# Notebook: a nanobody against the C-terminal edge of dihydrofolate reductase

A tryptophan at the very end of the target chain dominates this site. It sits in a loop beside an arginine and next to a strand that runs phenylalanine, proline, valine, leucine. A short stretch of helix with two leucines and a glutamate lies at the far side. The target is dihydrofolate reductase, and the binder is a nanobody, a single antibody domain with three variable loops (CDR1, CDR2, CDR3) on a conserved framework. The structures and the binding calls here are both computed; nothing has been measured at the bench.

Target sequence: MKMIAAVGRNYEIGRGNELPWRCPSELKLFRELTTNATVVMGRKTMESLKRPLPERHNVVLTRSSGFMPNGFYPATMDDVMQLDSPVWVIGGAQIYSLFLPHVEELWLSHMGVDVPDSDAHFPRQMMRNLGFFPVLTAHTQRVTEDEPGFQQIVYRRW

Starting nanobody: QVQLVESGGGLVQAGGSLTLSCVASGRTESIVNMGWFRQAPGKEREFVAAIVLSSGLTNYADSVKGRFTISRDDAKNTVYLQMNSLKPEETAVYYCAALTVTIRGVIATFDEYWGQGTQVTVSS

Co-folded model of the target and the binder:
């Protein structure tokens, strides 16, 4: 099981149920990494999507029997733990905290932005306490007029 | 494709020092990270220390921070663990581990390799 997130300088991941930046280049990396995989998300992340992510099995962690839009598949924790690889946990904050103990490989895009009014953060202290350790810089992009710069780092724990 | 051989274990009195060595052989160019783990009898294996070979960045378990130092000699494909101020509860088998990477486009595949272990015994 793997996890992927993009974070601001203070590990910000959201503001008002939206990404606090626009970076098509980072979204392209996300798509390339997660294509032909199962993606696991919370309800808030599902609601921020207009439609299921194409070419992926879109699984939503919920115990609710309520409406589920077409192309999203409800699952319990037990269901998720039985999914066939590859599986990517894609957020949000509560889902990251819940699954981080079960993840061996964490991909973080460190965006060169601050979000002082952020209302959601990646659980960096839990990440540190679980012994996640940077092992690879997978991608580096300098800031441009159109996009923030970022560094994508792979963390593993043993 | 990677072999790890630990050495330097033995018997030491509490408060003493010991240096462990781990020599890597085989496809060592693919190694990105090396580290030390330990397992006491009846306990689960626990993380001790690790080093990123490209940057020299180190990480330590809280229980050993300030007393243990991980270092490397790239010319010898060797990683060292300097253990100072040893405590009886640090008696364990110490394992060297290596993490390798294969990169294809944006995809990274990681493999783990483990040594046979070396016994460290800290007497009161």
């Amino acid at each position: 099981m793997k996890m992927i997130a993009a974070v601001g300088r203070n590990y910000e991941i959201g503001r008002g149920n939206e990404l606090p930046w626009r970076c098509p280049s980072e979204l392209k990396l996300f798509r390339e990494l997660t294509t032909n995989a199962t993606v696991v998300m919370g309800r808030k992340t599902m609601e921020s999507l207009k439609r299921p992510l194409p070419e992926r099995h879109n699984v939503v962690l919920t115990r609710s029997s309520g409406f589920m839009p077409n192309g999203f598949y409800p699952a319990t924790m037990d269901d998720v733990m039985q999914l066939d690889s590859p599986v990517w946990v894609i957020g949000g904050a509560q889902i990251y905290s819940l699954f981080l103990p079960h993840v061996e490989e964490l991909w973080l895009s460190h965006m060169g932005v601050d979000v002082p009014d952020s209302d959601a953060h990646f659980p960096r202290q839990m990440m540190r306490n679980l012994g996640f350790f940077p092992v690879l810089t997978a991608h580096t992009q300098r800031v441009t007029e159109d996009e923030p710069g970022f560094q994508q780092i792979v963390y593993r724990r043993w | 494709q990677v072999q790890l051989v630990e050495s330097g274990g033995g018997l030491v009195q509490a408060g003493g020092s010991l240096t462990l060595s781990c020599v890597a052989s085989g496809r060592t160019e693919s190694i990105v990270n090396m580290g030390w783990f330990r397992q006491a009898p009846g306990k689960e294996r626990e993380f001790v220390a690790a080093i990123v070979l490209s940057s020299g960045l180190t990480n330590y378990a809280d229980s050993v921070k300030g007393r243990f130092t991980i270092s490397r000699d790239d010319a010898k494909n060797t990683v060292y663990l300097q253990m100072n101020s040893l405590k009886p509860e640090e008696t364990a088998v110490y394992y060297c581990a290596a993490l390798t990477v294969t990169i294809r486009g944006v995809i990274a595949t990681f493999d783990e390799y483990w040594g046979q272990g070396t016994q460290v015994t800290v007497s009161s």

Residues are numbered sequentially along each chain shown, so the nanobody numbers do not follow an antibody scheme.

In the starting model, the binder's CDR3 does most of the work. Leu99 lies against target Val135, Arg156 and Trp158. Phe110 fills a pocket made by target Glu105, Val135, Leu136, Val154 and Arg156. Val106 reaches helix residues Glu32 and Leu33, and Glu112 forms a salt bridge with Arg156. CDR2 covers target Phe133 and Pro134. Each mutant below is compared with the reference, meaning the best design so far.

1. The first substitution is L57I, in CDR2. In the reference, Leu57 rests on target Phe133 and Pro134. The mutant is predicted to be neutral, and the reference stays as it is. Ile57 keeps only a light touch on Pro134. The exchange preserves a greasy side chain of the same size, which probably explains why so little changes.

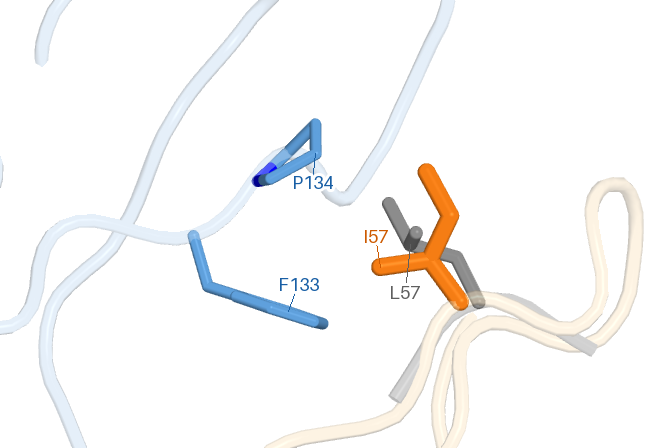
Close-up of L57I, with the old side chain in gray, the new one in orange, and target Phe133 and Pro134 in blue. Dashes in these pictures mark polar contacts in a single prediction; only those that persist from model to model count as bonds in the text.

2. A97T is a substitution at the base of CDR3, where Ala97 sits against target Trp158. Predicted binding is about the same, so the reference is kept. Thr97 has a looser hold on Trp158, while the binder's Phe47 and Ala50 move onto that tryptophan. Contacts from Asn33 to Val135 and from Asn59 to Phe133 are lost. These gains and losses may roughly cancel.

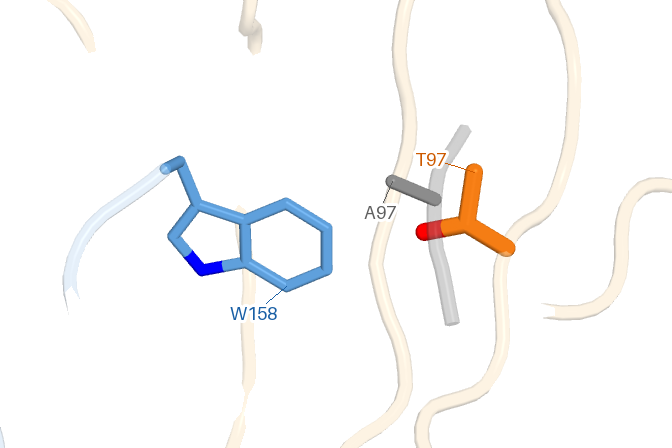
Close-up of A97T beside target Trp158.

3. L99A trims a central CDR3 side chain, the leucine that covers target Val135, Arg156 and Trp158. This mutant scores below the reference in predicted binding and is not carried forward. The model does not settle on a reliable placement, so its new contacts cannot be read. A likely reason is that alanine is too small to fill the space that leucine occupies among these three residues.

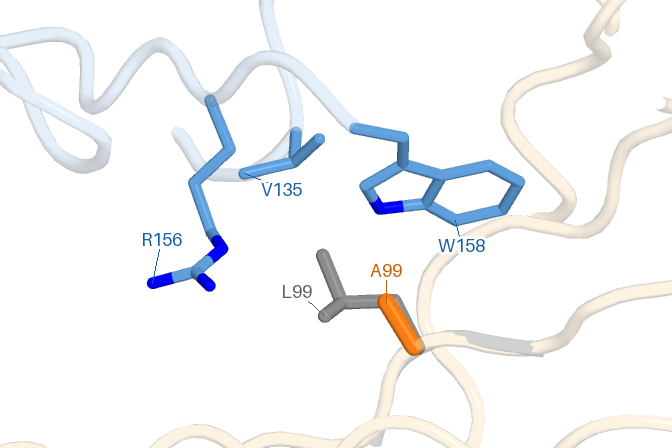
Close-up of L99A, laid onto the earlier design's pose, with target Val135, Arg156 and Trp158.

4. A50Y puts a large aromatic ring at the start of CDR2, where Ala50 only grazes target Phe133. Predicted binding is weaker, and the reference stands. Again the model gives no trustworthy pose. Tyrosine is far bulkier than alanine, and the interface may have no room for it here.

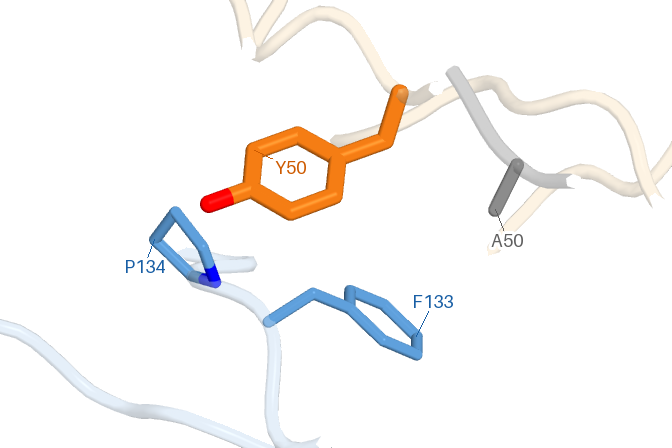
Close-up of A50Y, with target Phe133 and Pro134.

5. A98D introduces a negative charge in CDR3. Ala98 makes slight contact with target Trp158. The substitution is predicted to be deleterious, and the reference is unchanged. No dependable pose comes out, so the contacts offer no direct explanation. One plausible cost is placing a charged carboxylate close to a large, mostly nonpolar ring.

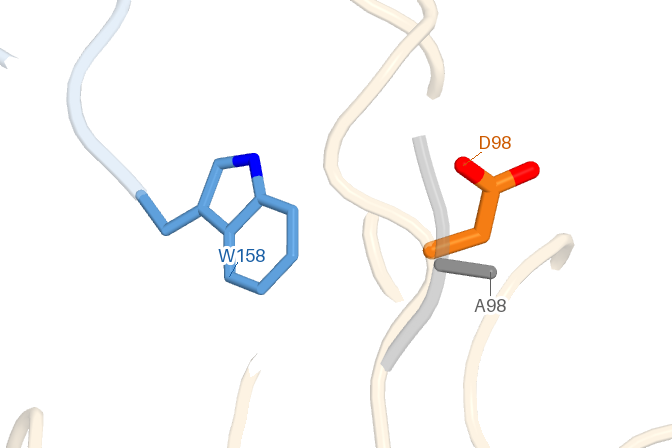
Close-up of A98D, laid onto the earlier design's pose, with target Trp158.

6. N33A shortens a CDR1 side chain. Asn33 lies against target Phe133, Val135 and Trp158, a largely nonpolar surface. The mutant scores far above the reference in predicted binding and becomes the new reference. Ala33 itself touches less, with only light contact to Val135 and Trp158. Elsewhere, the binder's Ala50 now packs against Trp158, and Asn59 loses its packing on Phe133. The gain therefore does not come from more contact at position 33; more likely, it helps to remove a polar amide from greasy surroundings.

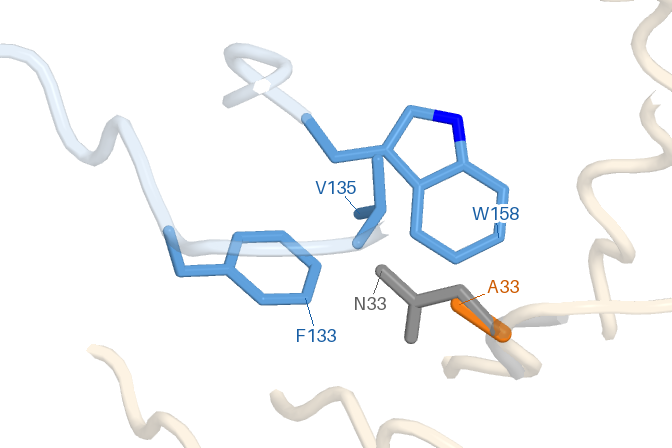
Close-up of N33A, with target Phe133, Val135 and Trp158.

7. E112Y replaces an acid near the end of CDR3. In the reference, which now carries Ala33, Glu112 forms a salt bridge with target Arg156 and a hydrogen bond to Trp158. The mutant's predicted binding is weaker, and the reference remains. Tyr112 still hydrogen-bonds to Arg156, adds a hydrogen bond to the backbone of target Arg157, and packs on Trp158. Despite these contacts, tyrosine is uncharged, and the loss of the ion pair is the likeliest cost.

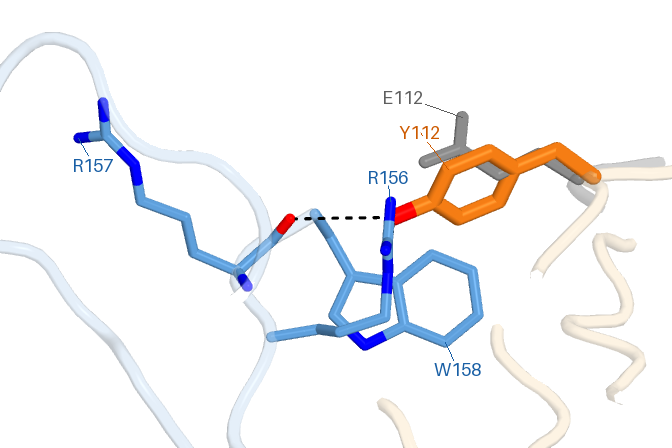
Close-up of E112Y, with target Arg156, Arg157 and Trp158.

8. V106R places a positive charge at the CDR3 position facing the target's helix, where Val106 packs on Glu32 and Leu33. This substitution is predicted to be deleterious, so the reference is retained. Arg106 does form a salt bridge with Glu32, but contact with Leu33 goes, and the binder's Phe110 loses Leu136. Val32 gains Val135, and Ala33 gains Phe133. The new ion pair evidently does not pay for itself in the prediction, perhaps because it costs too much to hold a charge against the neighboring leucines.

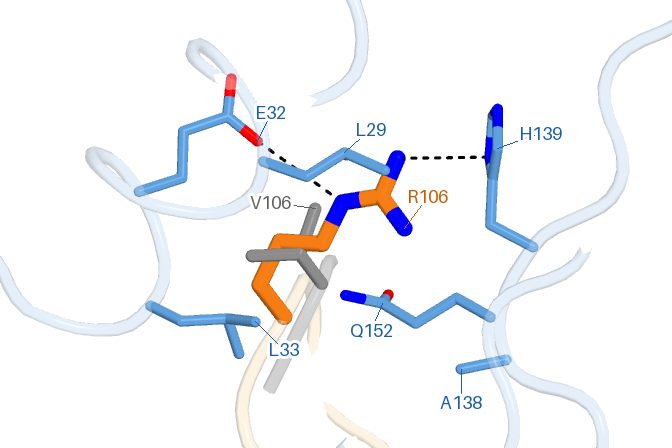
Close-up of V106R, with target Leu29, Glu32 and Leu33 among the residues drawn.

9. L57S returns to CDR2, where Leu57 now packs on target Pro134. The mutant scores below the reference in predicted binding and is dropped. Ser57 has no steady contact with the target. Serine is small and polar, so it probably cannot replace the greasy contact that leucine makes with the proline, whereas isoleucine at this position at least stays greasy.

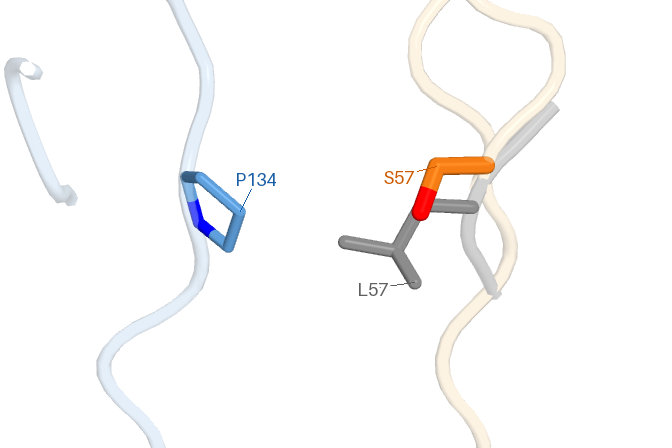
Close-up of L57S, with target Pro134.

10. E112K reverses the charge at position 112. The reference still has Glu112, with its salt bridge to target Arg156 and hydrogen bond to Trp158. Predicted binding is stronger, and this mutant becomes the reference. Lys112 forms a salt bridge with target Glu104 and packs on Trp158, though it also sits near Arg156, which has the same charge. Ala33 gains packing on Trp158. The new pairing with Glu104 probably outweighs the repulsion, and unlike tyrosine, lysine keeps an ion pair at this position.

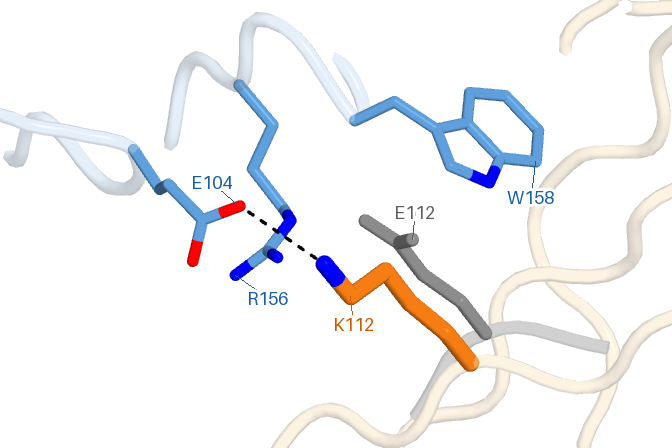
Close-up of E112K, with target Glu104, Arg156 and Trp158.

11. V101P changes a residue within CDR3 that only brushes target Leu136. The mutant scores far below the reference in predicted binding, and the reference stays. Pro101 touches Leu136 just as lightly, so the contacts do not account for the drop. Proline restricts the backbone, and a disturbed loop shape is a reasonable guess.

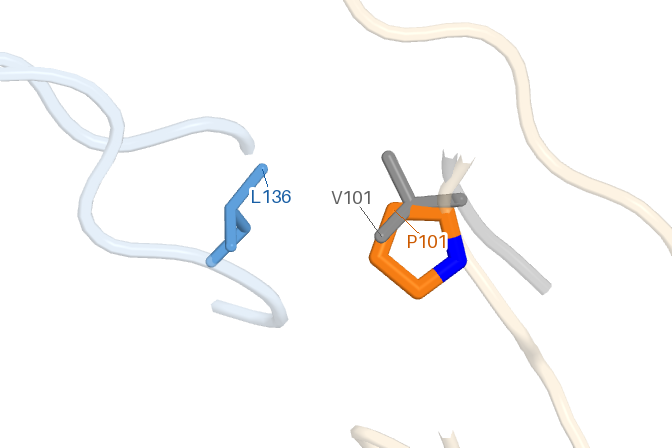
Close-up of V101P, with target Leu136.

12. N59S shortens a CDR2 side chain that lightly meets target Gly131 and Phe133. Predicted binding is weaker, and the reference is kept. Ser59 retains a faint contact with Phe133 but loses Gly131, and the binder's Val106 no longer packs on Leu29. The shorter side chain probably reaches too little of the target.

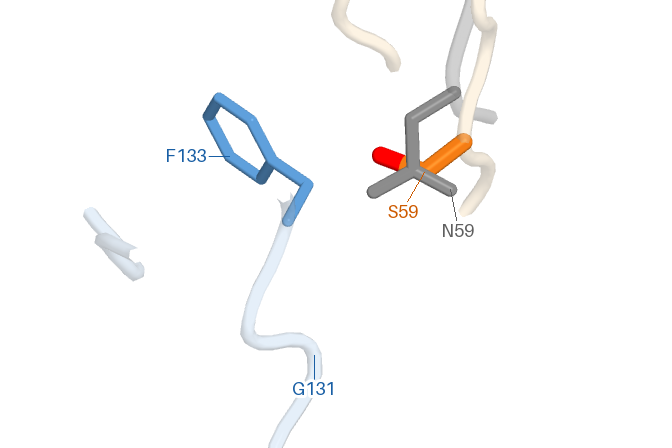
Close-up of N59S, with target Gly131 and Phe133.

13. N59Y tests the same position with a large aromatic residue in place of Asn59 and its light contacts to target Gly131 and Phe133. The substitution is predicted to be beneficial, and the mutant becomes the reference. Tyr59 packs firmly on Phe133 and Pro134. In exchange, Ala50 lets go of Trp158, and Leu57 gives up Pro134. The broad ring likely suits this aromatic and proline surface, in keeping with the weaker result for the small serine.

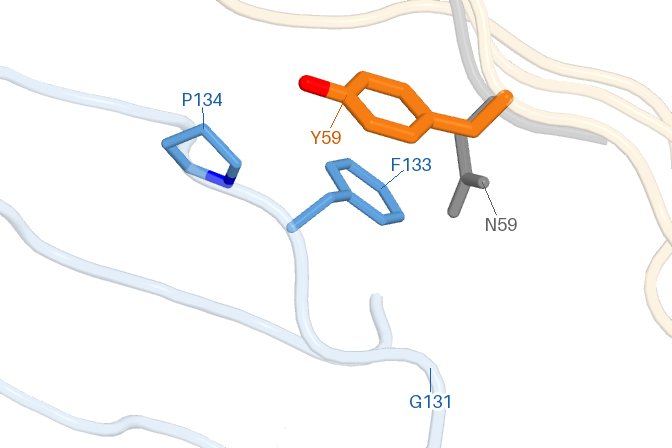
Close-up of N59Y, with target Gly131, Phe133 and Pro134.

14. V106P revisits the helix-facing position, where Val106 packs on target Leu29, Glu32 and Leu33. Predicted binding shows no clear change, and the reference holds. Pro106 keeps only Glu32, while Ala50 regains Trp158. Proline is uncharged, so it avoids the possible burial cost of arginine; the regained tryptophan contact may offset the lost leucines.

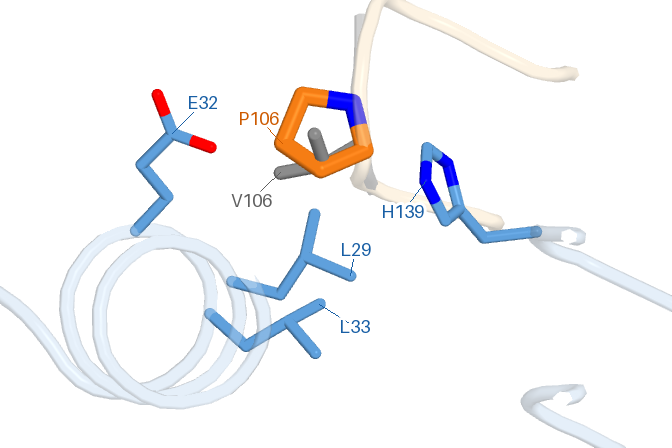
Close-up of V106P, with target Leu29, Glu32 and Leu33 among the residues drawn.

15. E29S alters a CDR1 residue with no steady contact to the target. The mutant is predicted to be neutral, and the reference is unchanged. Ser29 makes no steady contact either, which fits a position outside the working interface.

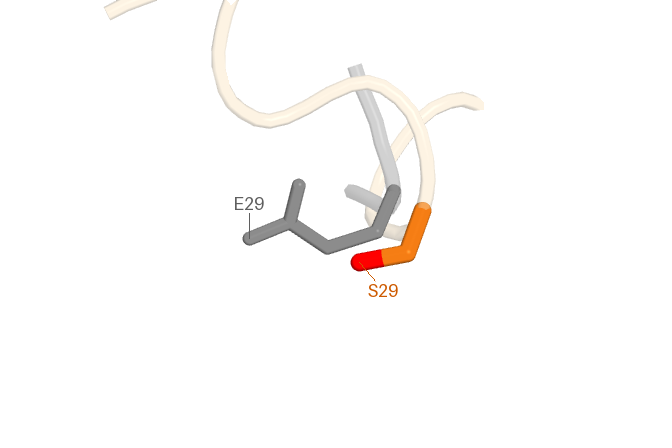
Close-up of E29S, with no target residue near enough to be drawn.

16. G35S adds a side chain to a CDR1 glycine that lightly touches target Trp158. Predicted binding is far weaker, and the reference stays. Ser35 now packs on Trp158, but Ala33 and Lys112 both lose their packing on it, and Val106 loses Leu29. Even a small side chain here may crowd the neighbors that share the tryptophan.

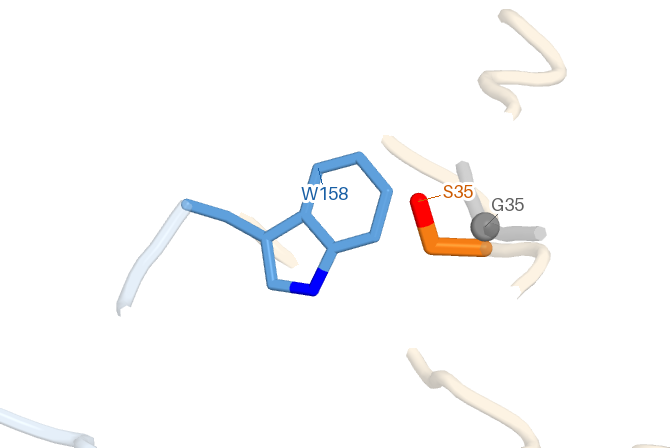
Close-up of G35S, with target Trp158.

17. V32A trims a CDR1 valine that makes slight contact with target Val135. This mutant ranks level with the reference in predicted binding, so nothing is carried forward. Ala32 touches Val135 just as lightly, and the lost bulk seems to have contributed little.

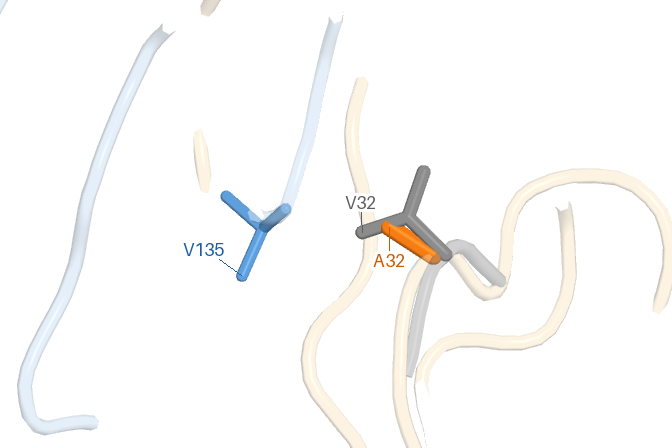
Close-up of V32A, with target Val135.

18. A50S makes a small change at the CDR2 position where Ala50 packs on target Phe133. The mutant scores far below the reference in predicted binding and is not kept. Ser50 shifts to Trp158, while Lys112 and framework residue Trp114 lose their packing on that tryptophan, and Val106 loses Leu29. Adding a polar hydroxyl to a greasy spot may be part of the cost, though the contacts do not fully explain so large a fall.

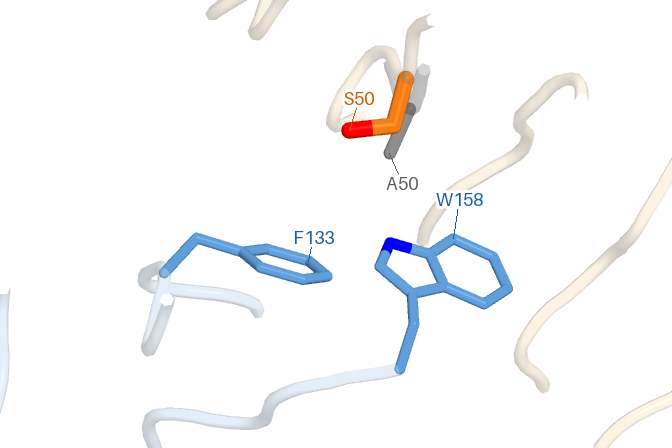
Close-up of A50S, with target Phe133 and Trp158.

The overall best is the reference left standing after the A50S trial. It carries N33A, E112K and N59Y, and its predicted binding is far stronger than that of the starting design.

Final nanobody: QVQLVESGGGLVQAGGSLTLSCVASGRTESIVAMGWFRQAPGKEREFVAAIVLSSGLTYYADSVKGRFTISRDDAKNTVYLQMNSLKPEETAVYYCAALTVTIRGVIATFDKYWGQGTQVTVSS

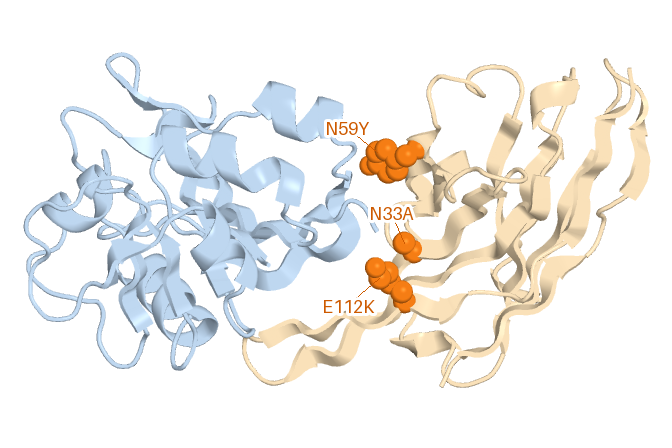
The whole final complex, with the target in pale blue, the binder in pale orange, and the side chains that differ from the start as orange spheres.

What this target wants, as far as the predictions show, is a snug, mostly greasy surface around Trp158 and the Phe133 to Leu136 strand, with charge placed at the edge. Small residues are favored where the binder crowds the tryptophan: alanine at 33, glycine at 35 and alanine at 50. At 50, both a bulky tyrosine and a small polar serine are predicted to be worse. Position 97 tolerates threonine, but an aspartate at 98 is disfavored.

Over Phe133 and Pro134, position 59 favors a broad aromatic side chain; serine falls short there. Position 57 accepted leucine or isoleucine but not serine, though both substitutions were tried before Tyr59 arrived and took over the proline contact. In CDR3, Leu99 should keep its bulk, and Val101 should not become proline. Position 106 tolerates valine or proline against the helix, but not arginine, even with Glu32 there to pair with it.

Position 112 favors a charge that finds a partner: glutamate pairs with Arg156, lysine does better with Glu104, and uncharged tyrosine does worse than either. Phe110, Ile103, Ala108 and Val52 also carry contacts in the final model, but none of them was varied, so their importance is inferred from the structure alone.